The target is amicyanin, from Alphaproteobacteria.

Target sequence: MLSSAITAPVTAADSSQITIQSFAFSPQDITVPIGTTVTWTNRDQEIHQVVSATKTFRSAALDTGDAFSYAFTAAGTFQYTCTLHPHMTGTVHVVAKP

Starting nanobody, numbered sequentially along the chain: QVQLVESGGGSVQAGGSLRLSCAASGKISSDYIMGWFRQAPGKEREGVAALVIKIDYTYYADSVKGRFTVSLDNAKNTVYLQMNSLKPEDTALYYCAARKGYRGRYSDPKAYAYWGQGTQVTVSA

Every effect described here is judged at the interface of a computationally predicted structure, and none is measured.

The starting nanobody is the first template, and Y102S and Y106F alter its CDR3. Y102 lies against target I47 and L84, and Y106 against target I47, A61 and D63. This variant is expected to be a weaker binder. F106 keeps the tyrosine's contacts, while S102 gains a hydrogen bond to target H85 but leaves L84, suggesting that the bond cannot replace the ring.

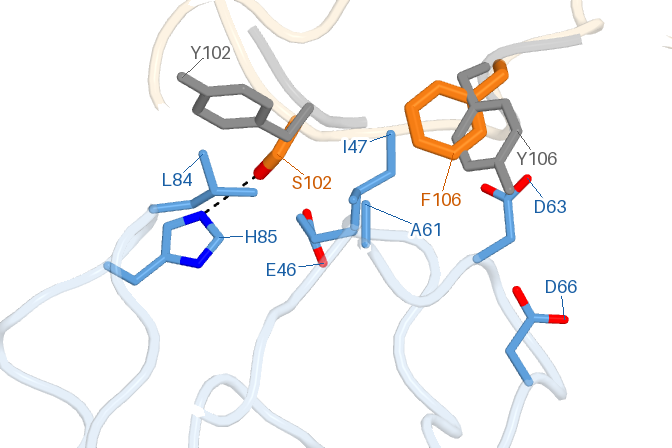
Y102S and Y106F near target I47, D63, L84 and H85, with old side chains gray, new ones orange and target residues blue. Only one of the repeated predictions is pictured each time, with dashes for its possible hydrogen bonds; the description keeps to bonds found in a majority of the models.

Y57R replaces a CDR2 ring resting on target A60 and A61, while R103S shortens a CDR3 residue that grazes target Q45 and E46. A much weaker binder is expected. The variant cannot be placed reliably, perhaps because charged arginine suits the alanine surface poorly.

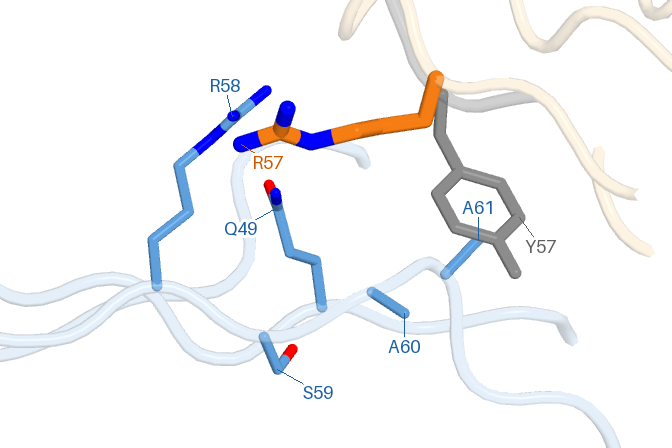
Y57R, overlaid on the template's pose, near target A60 and A61.

R103M comes with R105Y, whose original arginine contacts target D63 and hydrogen-bonds to the backbone of target T64. The prediction is much weaker binding, with no dependable placement. Losing positive charge beside an aspartate may contribute.

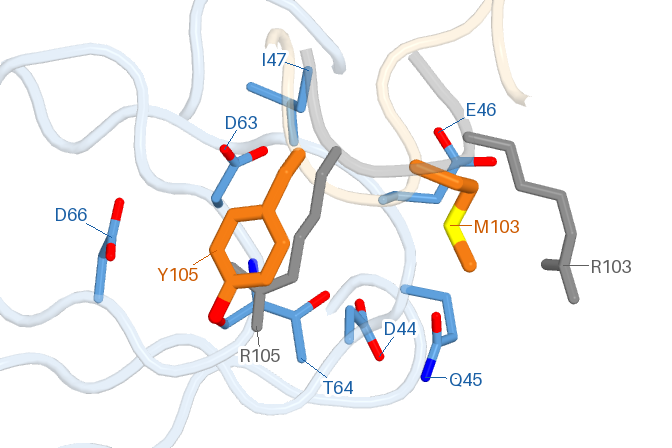
R103M and R105Y, overlaid on the template's pose, near target Q45, E46, D63 and T64.

R103M is next paired with Y106V, removing the ring beside target I47, A61 and D63. Expected binding is about unchanged, and the template stays. The nanobody shifts: M103 meets target F23, V106 only brushes target I47, and binder V52, K54 and Y57 gain contacts with target L84, T83 and I47, respectively. These may offset the losses, including the backbone bond between binder Y102 and target I47.

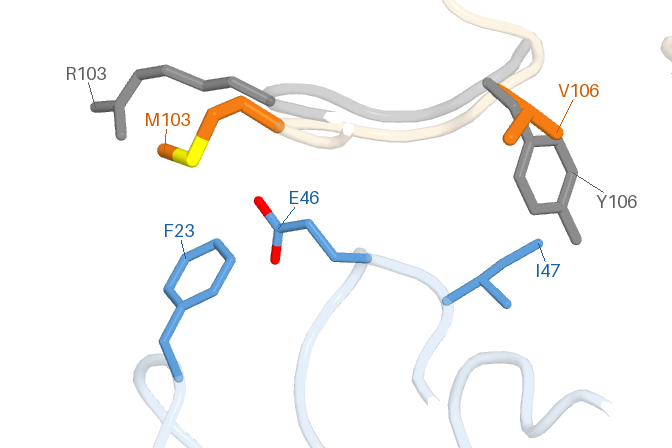
R103M and Y106V near target F23, E46 and I47, with the template overlaid on the new pose.

R103S and G104T change neighbors in CDR3, where G104 bonds backbone to backbone with target Q45. This variant is expected to be a far weaker binder. Its position is uncertain, and branched threonine may resist a loop shape that glycine allows.

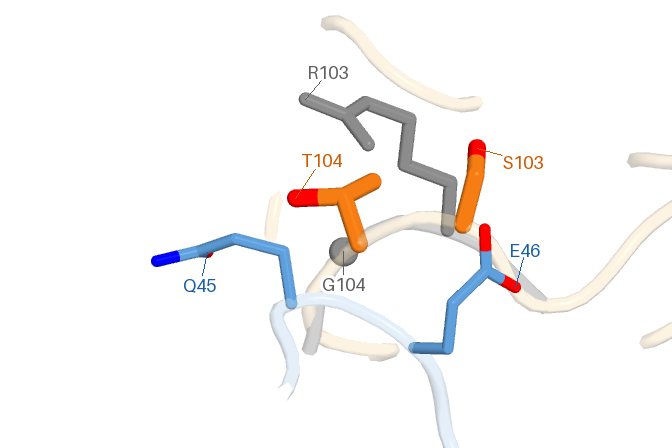
R103S and G104T beside target Q45 and E46.

I55H, R103H and Y106H introduce histidine into both loops. Besides the CDR3 contacts already described, they affect I55, which nestles among target Q49, A61, T83 and L84. Predicted binding drops sharply, and no trustworthy pose emerges. A polar ring may fit the isoleucine's largely nonpolar site badly, though the substitutions cannot be separated.

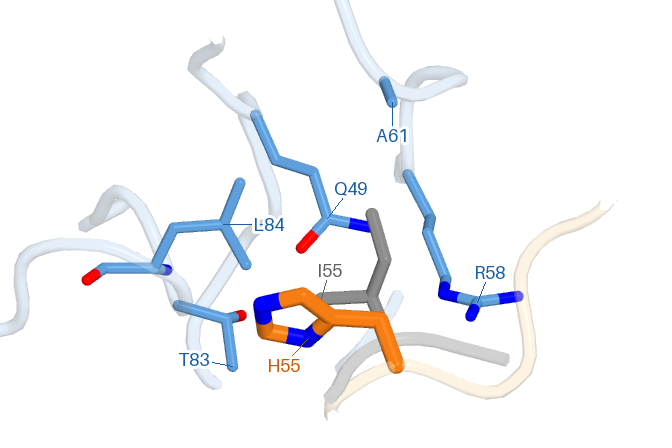
I55H, overlaid on the template's pose, among target Q49, A61, T83 and L84.

R103K keeps a positive charge near target E46, while R105Q removes the one beside target D63. The result is expected to be a weaker binder. With the pose unresolved, contacts offer no explanation.

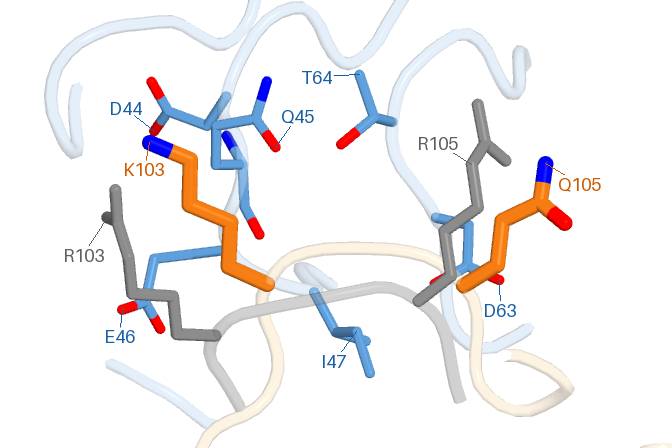
R103K and R105Q, overlaid on the template's pose, near target E46, D63 and T64.

Y102P and Y106F revisit the tyrosines flanking target I47, to which Y102 also makes a backbone hydrogen bond. A far weaker binder is expected, with no reliable placement. Proline lacks both an aromatic ring and a backbone NH, which probably matters more than the mild change at 106.

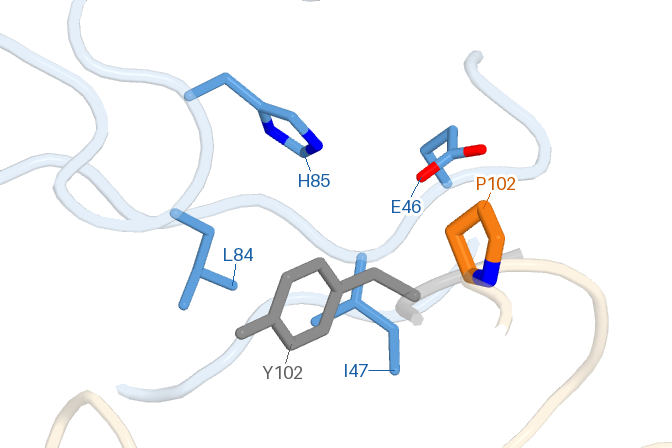
Y102P, overlaid on the template's pose, near target I47, L84 and H85.

K54A trims a CDR2 side chain lying against target L84, and R105L replaces the arginine at target D63 and T64. Binding is predicted to be much weaker. No clear pose is found, but alanine would cover less of the leucine, and L105 has no polar group to offer the aspartate.

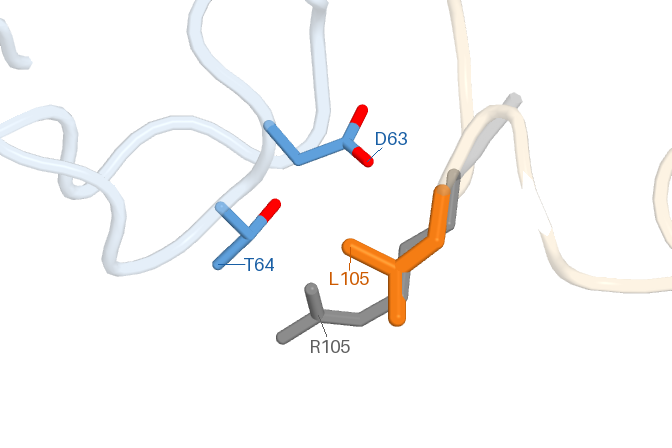
R105L beside target D63 and T64.

R103S and R105K exchange the arginines near target E46 and D63, keeping the charge at 105. This variant is expected to be a weaker binder. The pose shifts, and K105 merely skims target Q45, suggesting that positive charge alone does not secure D63.

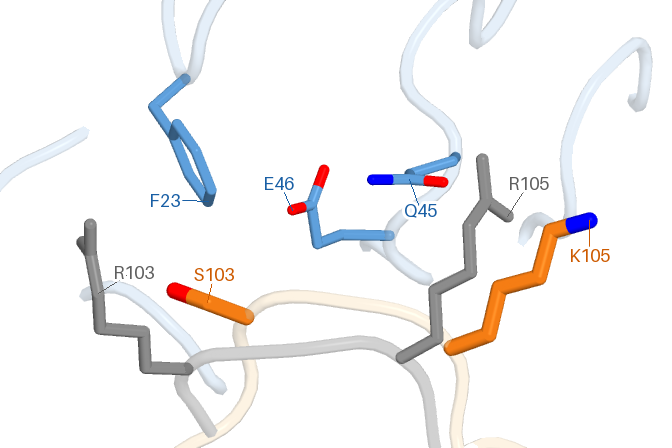
R103S and R105K near target F23, Q45 and E46, with the template overlaid on the new pose.

R103E, R105H and Y106P together rework the stretch facing target Q45, E46, I47 and D63. The variant is expected to be a stronger binder and becomes the template. E103 meets target F23, H105 lies against target Q45 and hydrogen-bonds to target D63, and P106 rests on target I47. The nanobody shifts much as it did with R103M and Y106V, making the same CDR2 gains and losing the backbone bond from binder Y102 to target I47. Histidine's bond and proline's rigidity may favor this arrangement, but neither is tested alone.

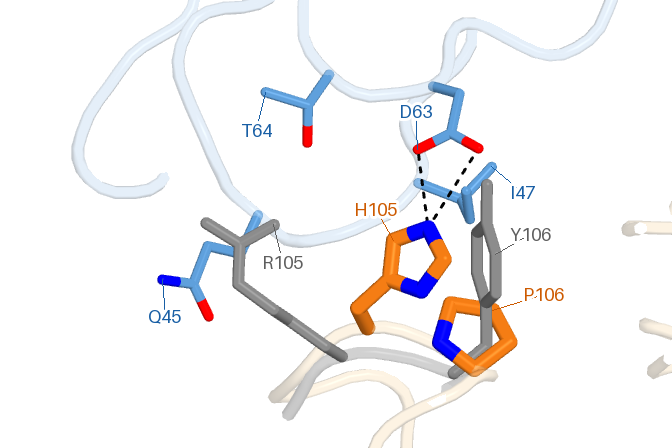
R105H and Y106P near target Q45, I47 and D63, with the previous template overlaid on the new pose.

Y59W, G104Q and H105F follow. In the template, Y59 of CDR2 grazes target D63, H105 hydrogen-bonds to it, and the G104 backbone bonds to target E46. Expected binding falls steeply, and the pose becomes uncertain. Phenylalanine cannot supply histidine's hydrogen bond, and a side chain at 104 may again disturb the loop.

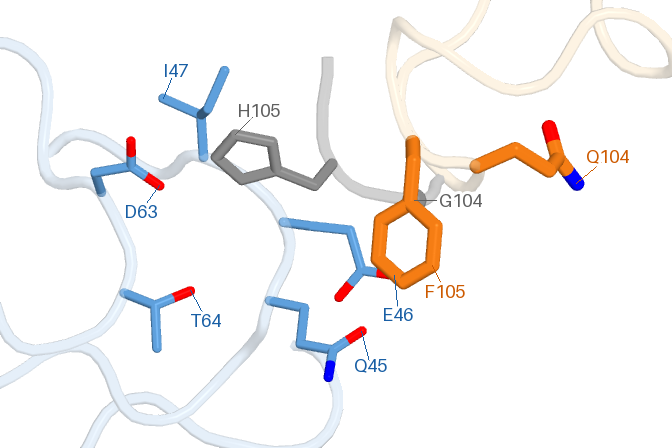
G104Q and H105F near target Q45, E46 and D63.

D56G in CDR2 and S107R in CDR3 change residues with no steady target contact. A stronger binder is expected, and both substitutions enter the template. Neither new residue engages the target consistently, although binder Y57 gains contact with target D63. The effect may be indirect, through loop shape or charge.

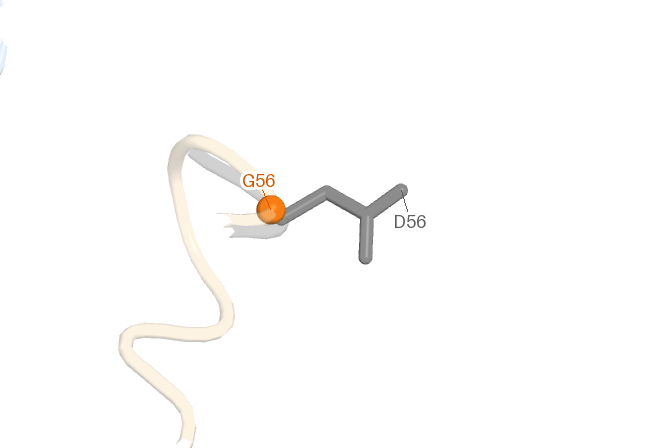
D56G, with no target residue close enough to be drawn.

I55V shortens the residue against target A61, T83 and L84, while Y102M replaces the ring now on target L84 and H85. This variant is expected to be a much weaker binder. V55 keeps its partners and adds target Q49, but M102 loses its packing against H85, retaining the backbone bond to it. The missing ring is a plausible cause, though valine may also fill its site less well.

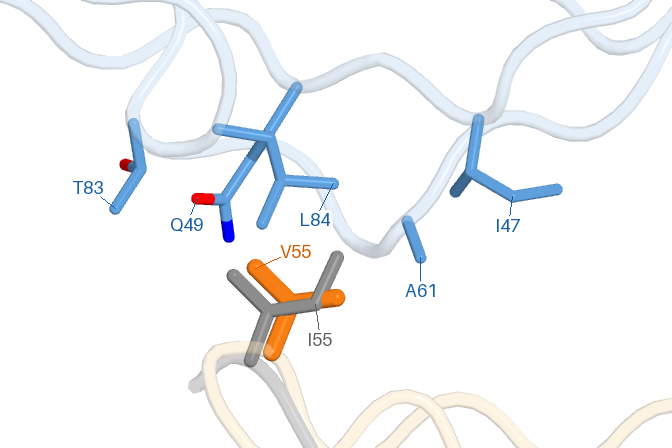
I55V among target Q49, A61, T83 and L84.

V52M and Y57H both alter CDR2, where V52 touches target L84, and Y57 spans target I47 and A61 and hydrogen-bonds to target D63. The prediction is a far weaker binder that cannot be placed with confidence. Methionine may crowd the leucine, and histidine has less reach than tyrosine.

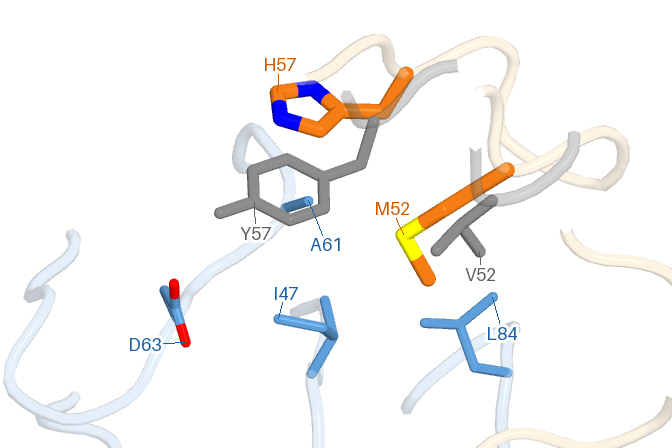
V52M and Y57H near target I47, A61, D63 and L84.

Y102V and E103N change the residues against target L84 and H85 and target F23, respectively. Much weaker binding is expected. Both keep those neighbors, but V102 loses the backbone bond to H85, perhaps because a short, branched side chain seats the loop differently.

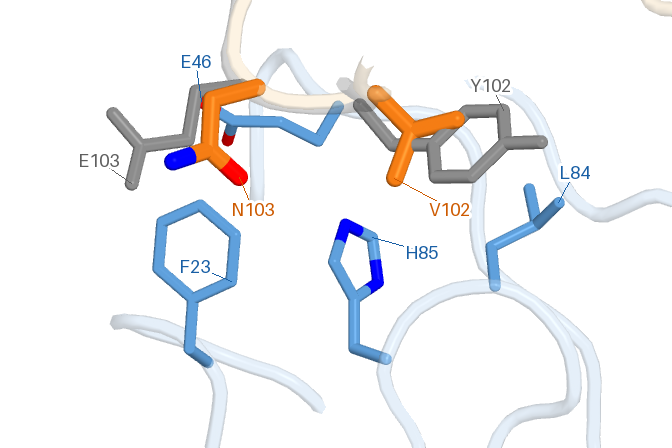
Y102V and E103N near target F23, L84 and H85.

R99K changes a CDR3 residue without steady target contact, and Y102F removes the hydroxyl from the ring on target L84 and H85. The variant is expected to be a stronger binder, so it becomes the template. K99 makes no lasting contact, and F102 keeps both the packing and the backbone bond. The hydroxyl seems dispensable, but the contacts do not explain the gain.

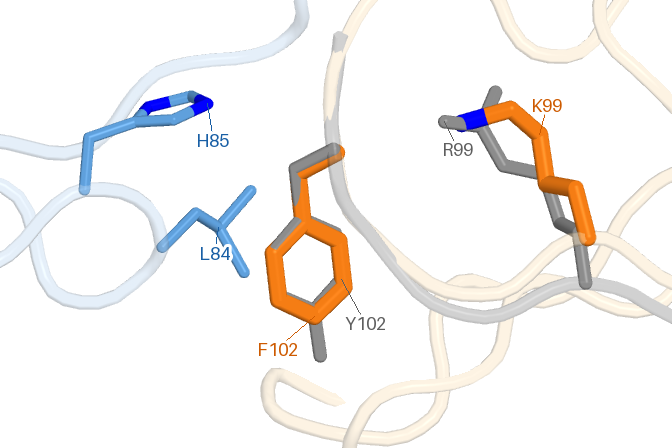
R99K and Y102F, shown with target L84 and H85.

Y57H is combined with P106G. Both original residues touch target I47, and Y57 also contacts target A61 and bonds to target D63. A far weaker binder is expected. H57 keeps the nonpolar contacts, but G106 lets go of I47, and both H57 and binder H105 lack hydrogen bonds to D63. Binder R107 forms a salt bridge to that aspartate, apparently too little compensation for these losses and a probably looser loop.

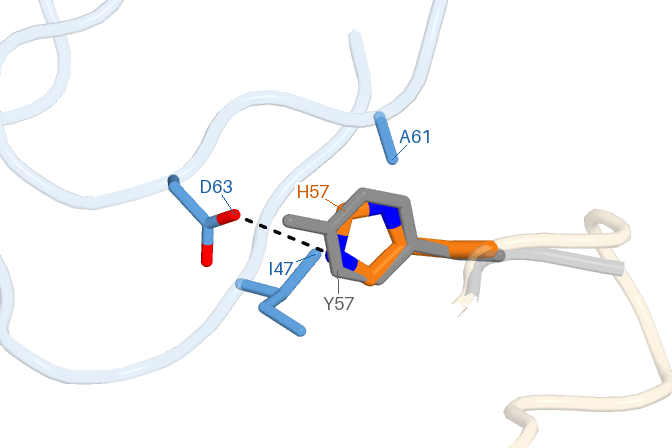
Y57H near target I47, A61 and D63.

The best design carries D56G, R99K, Y102F, R103E, R105H, Y106P and S107R. It is expected to be a much stronger binder than the starting nanobody, and its interface is predicted with confidence.

Final sequence: QVQLVESGGGSVQAGGSLRLSCAASGKISSDYIMGWFRQAPGKEREGVAALVIKIGYTYYADSVKGRFTVSLDNAKNTVYLQMNSLKPEDTALYYCAAKKGFEGHPRDPKAYAYWGQGTQVTVSA

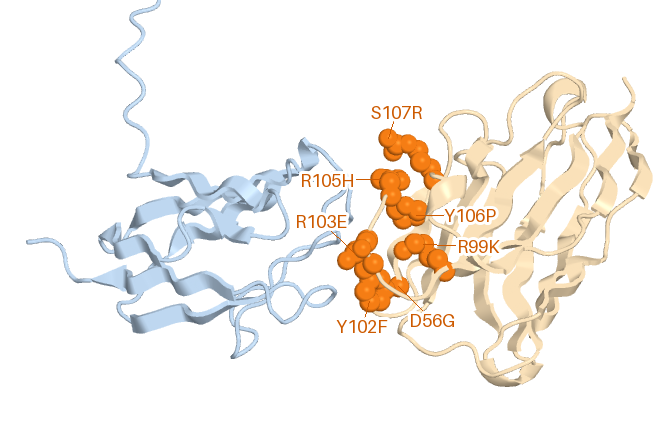
The final complex, with the target pale blue, the binder pale orange and side chains that differ from the start as orange spheres.

The predictions favor a binder that covers the target's nonpolar loop residues and offers hydrogen bonds to D63. In CDR2, V52, K54 and I55 surround target L84, the latter two also reaching target T83, while tyrosine at 57 spans target I47 and A61 and bonds to target D63. In CDR3, they favor an aromatic ring at 102 against target L84 and H85, glycine at 104 with its backbone bonded to target E46, histidine at 105 for target D63, and compact proline at 106 on target I47.

Because substitutions always come in groups, preferences at single positions remain inferences. The predictions discourage nonaromatic residues at 102, any side chain at 104, purely hydrophobic residues at 105, glycine at 106, and replacing I55 or Y57. They favor close packing with well-placed hydrogen bonds over simply putting positive charge next to the target's acidic residues.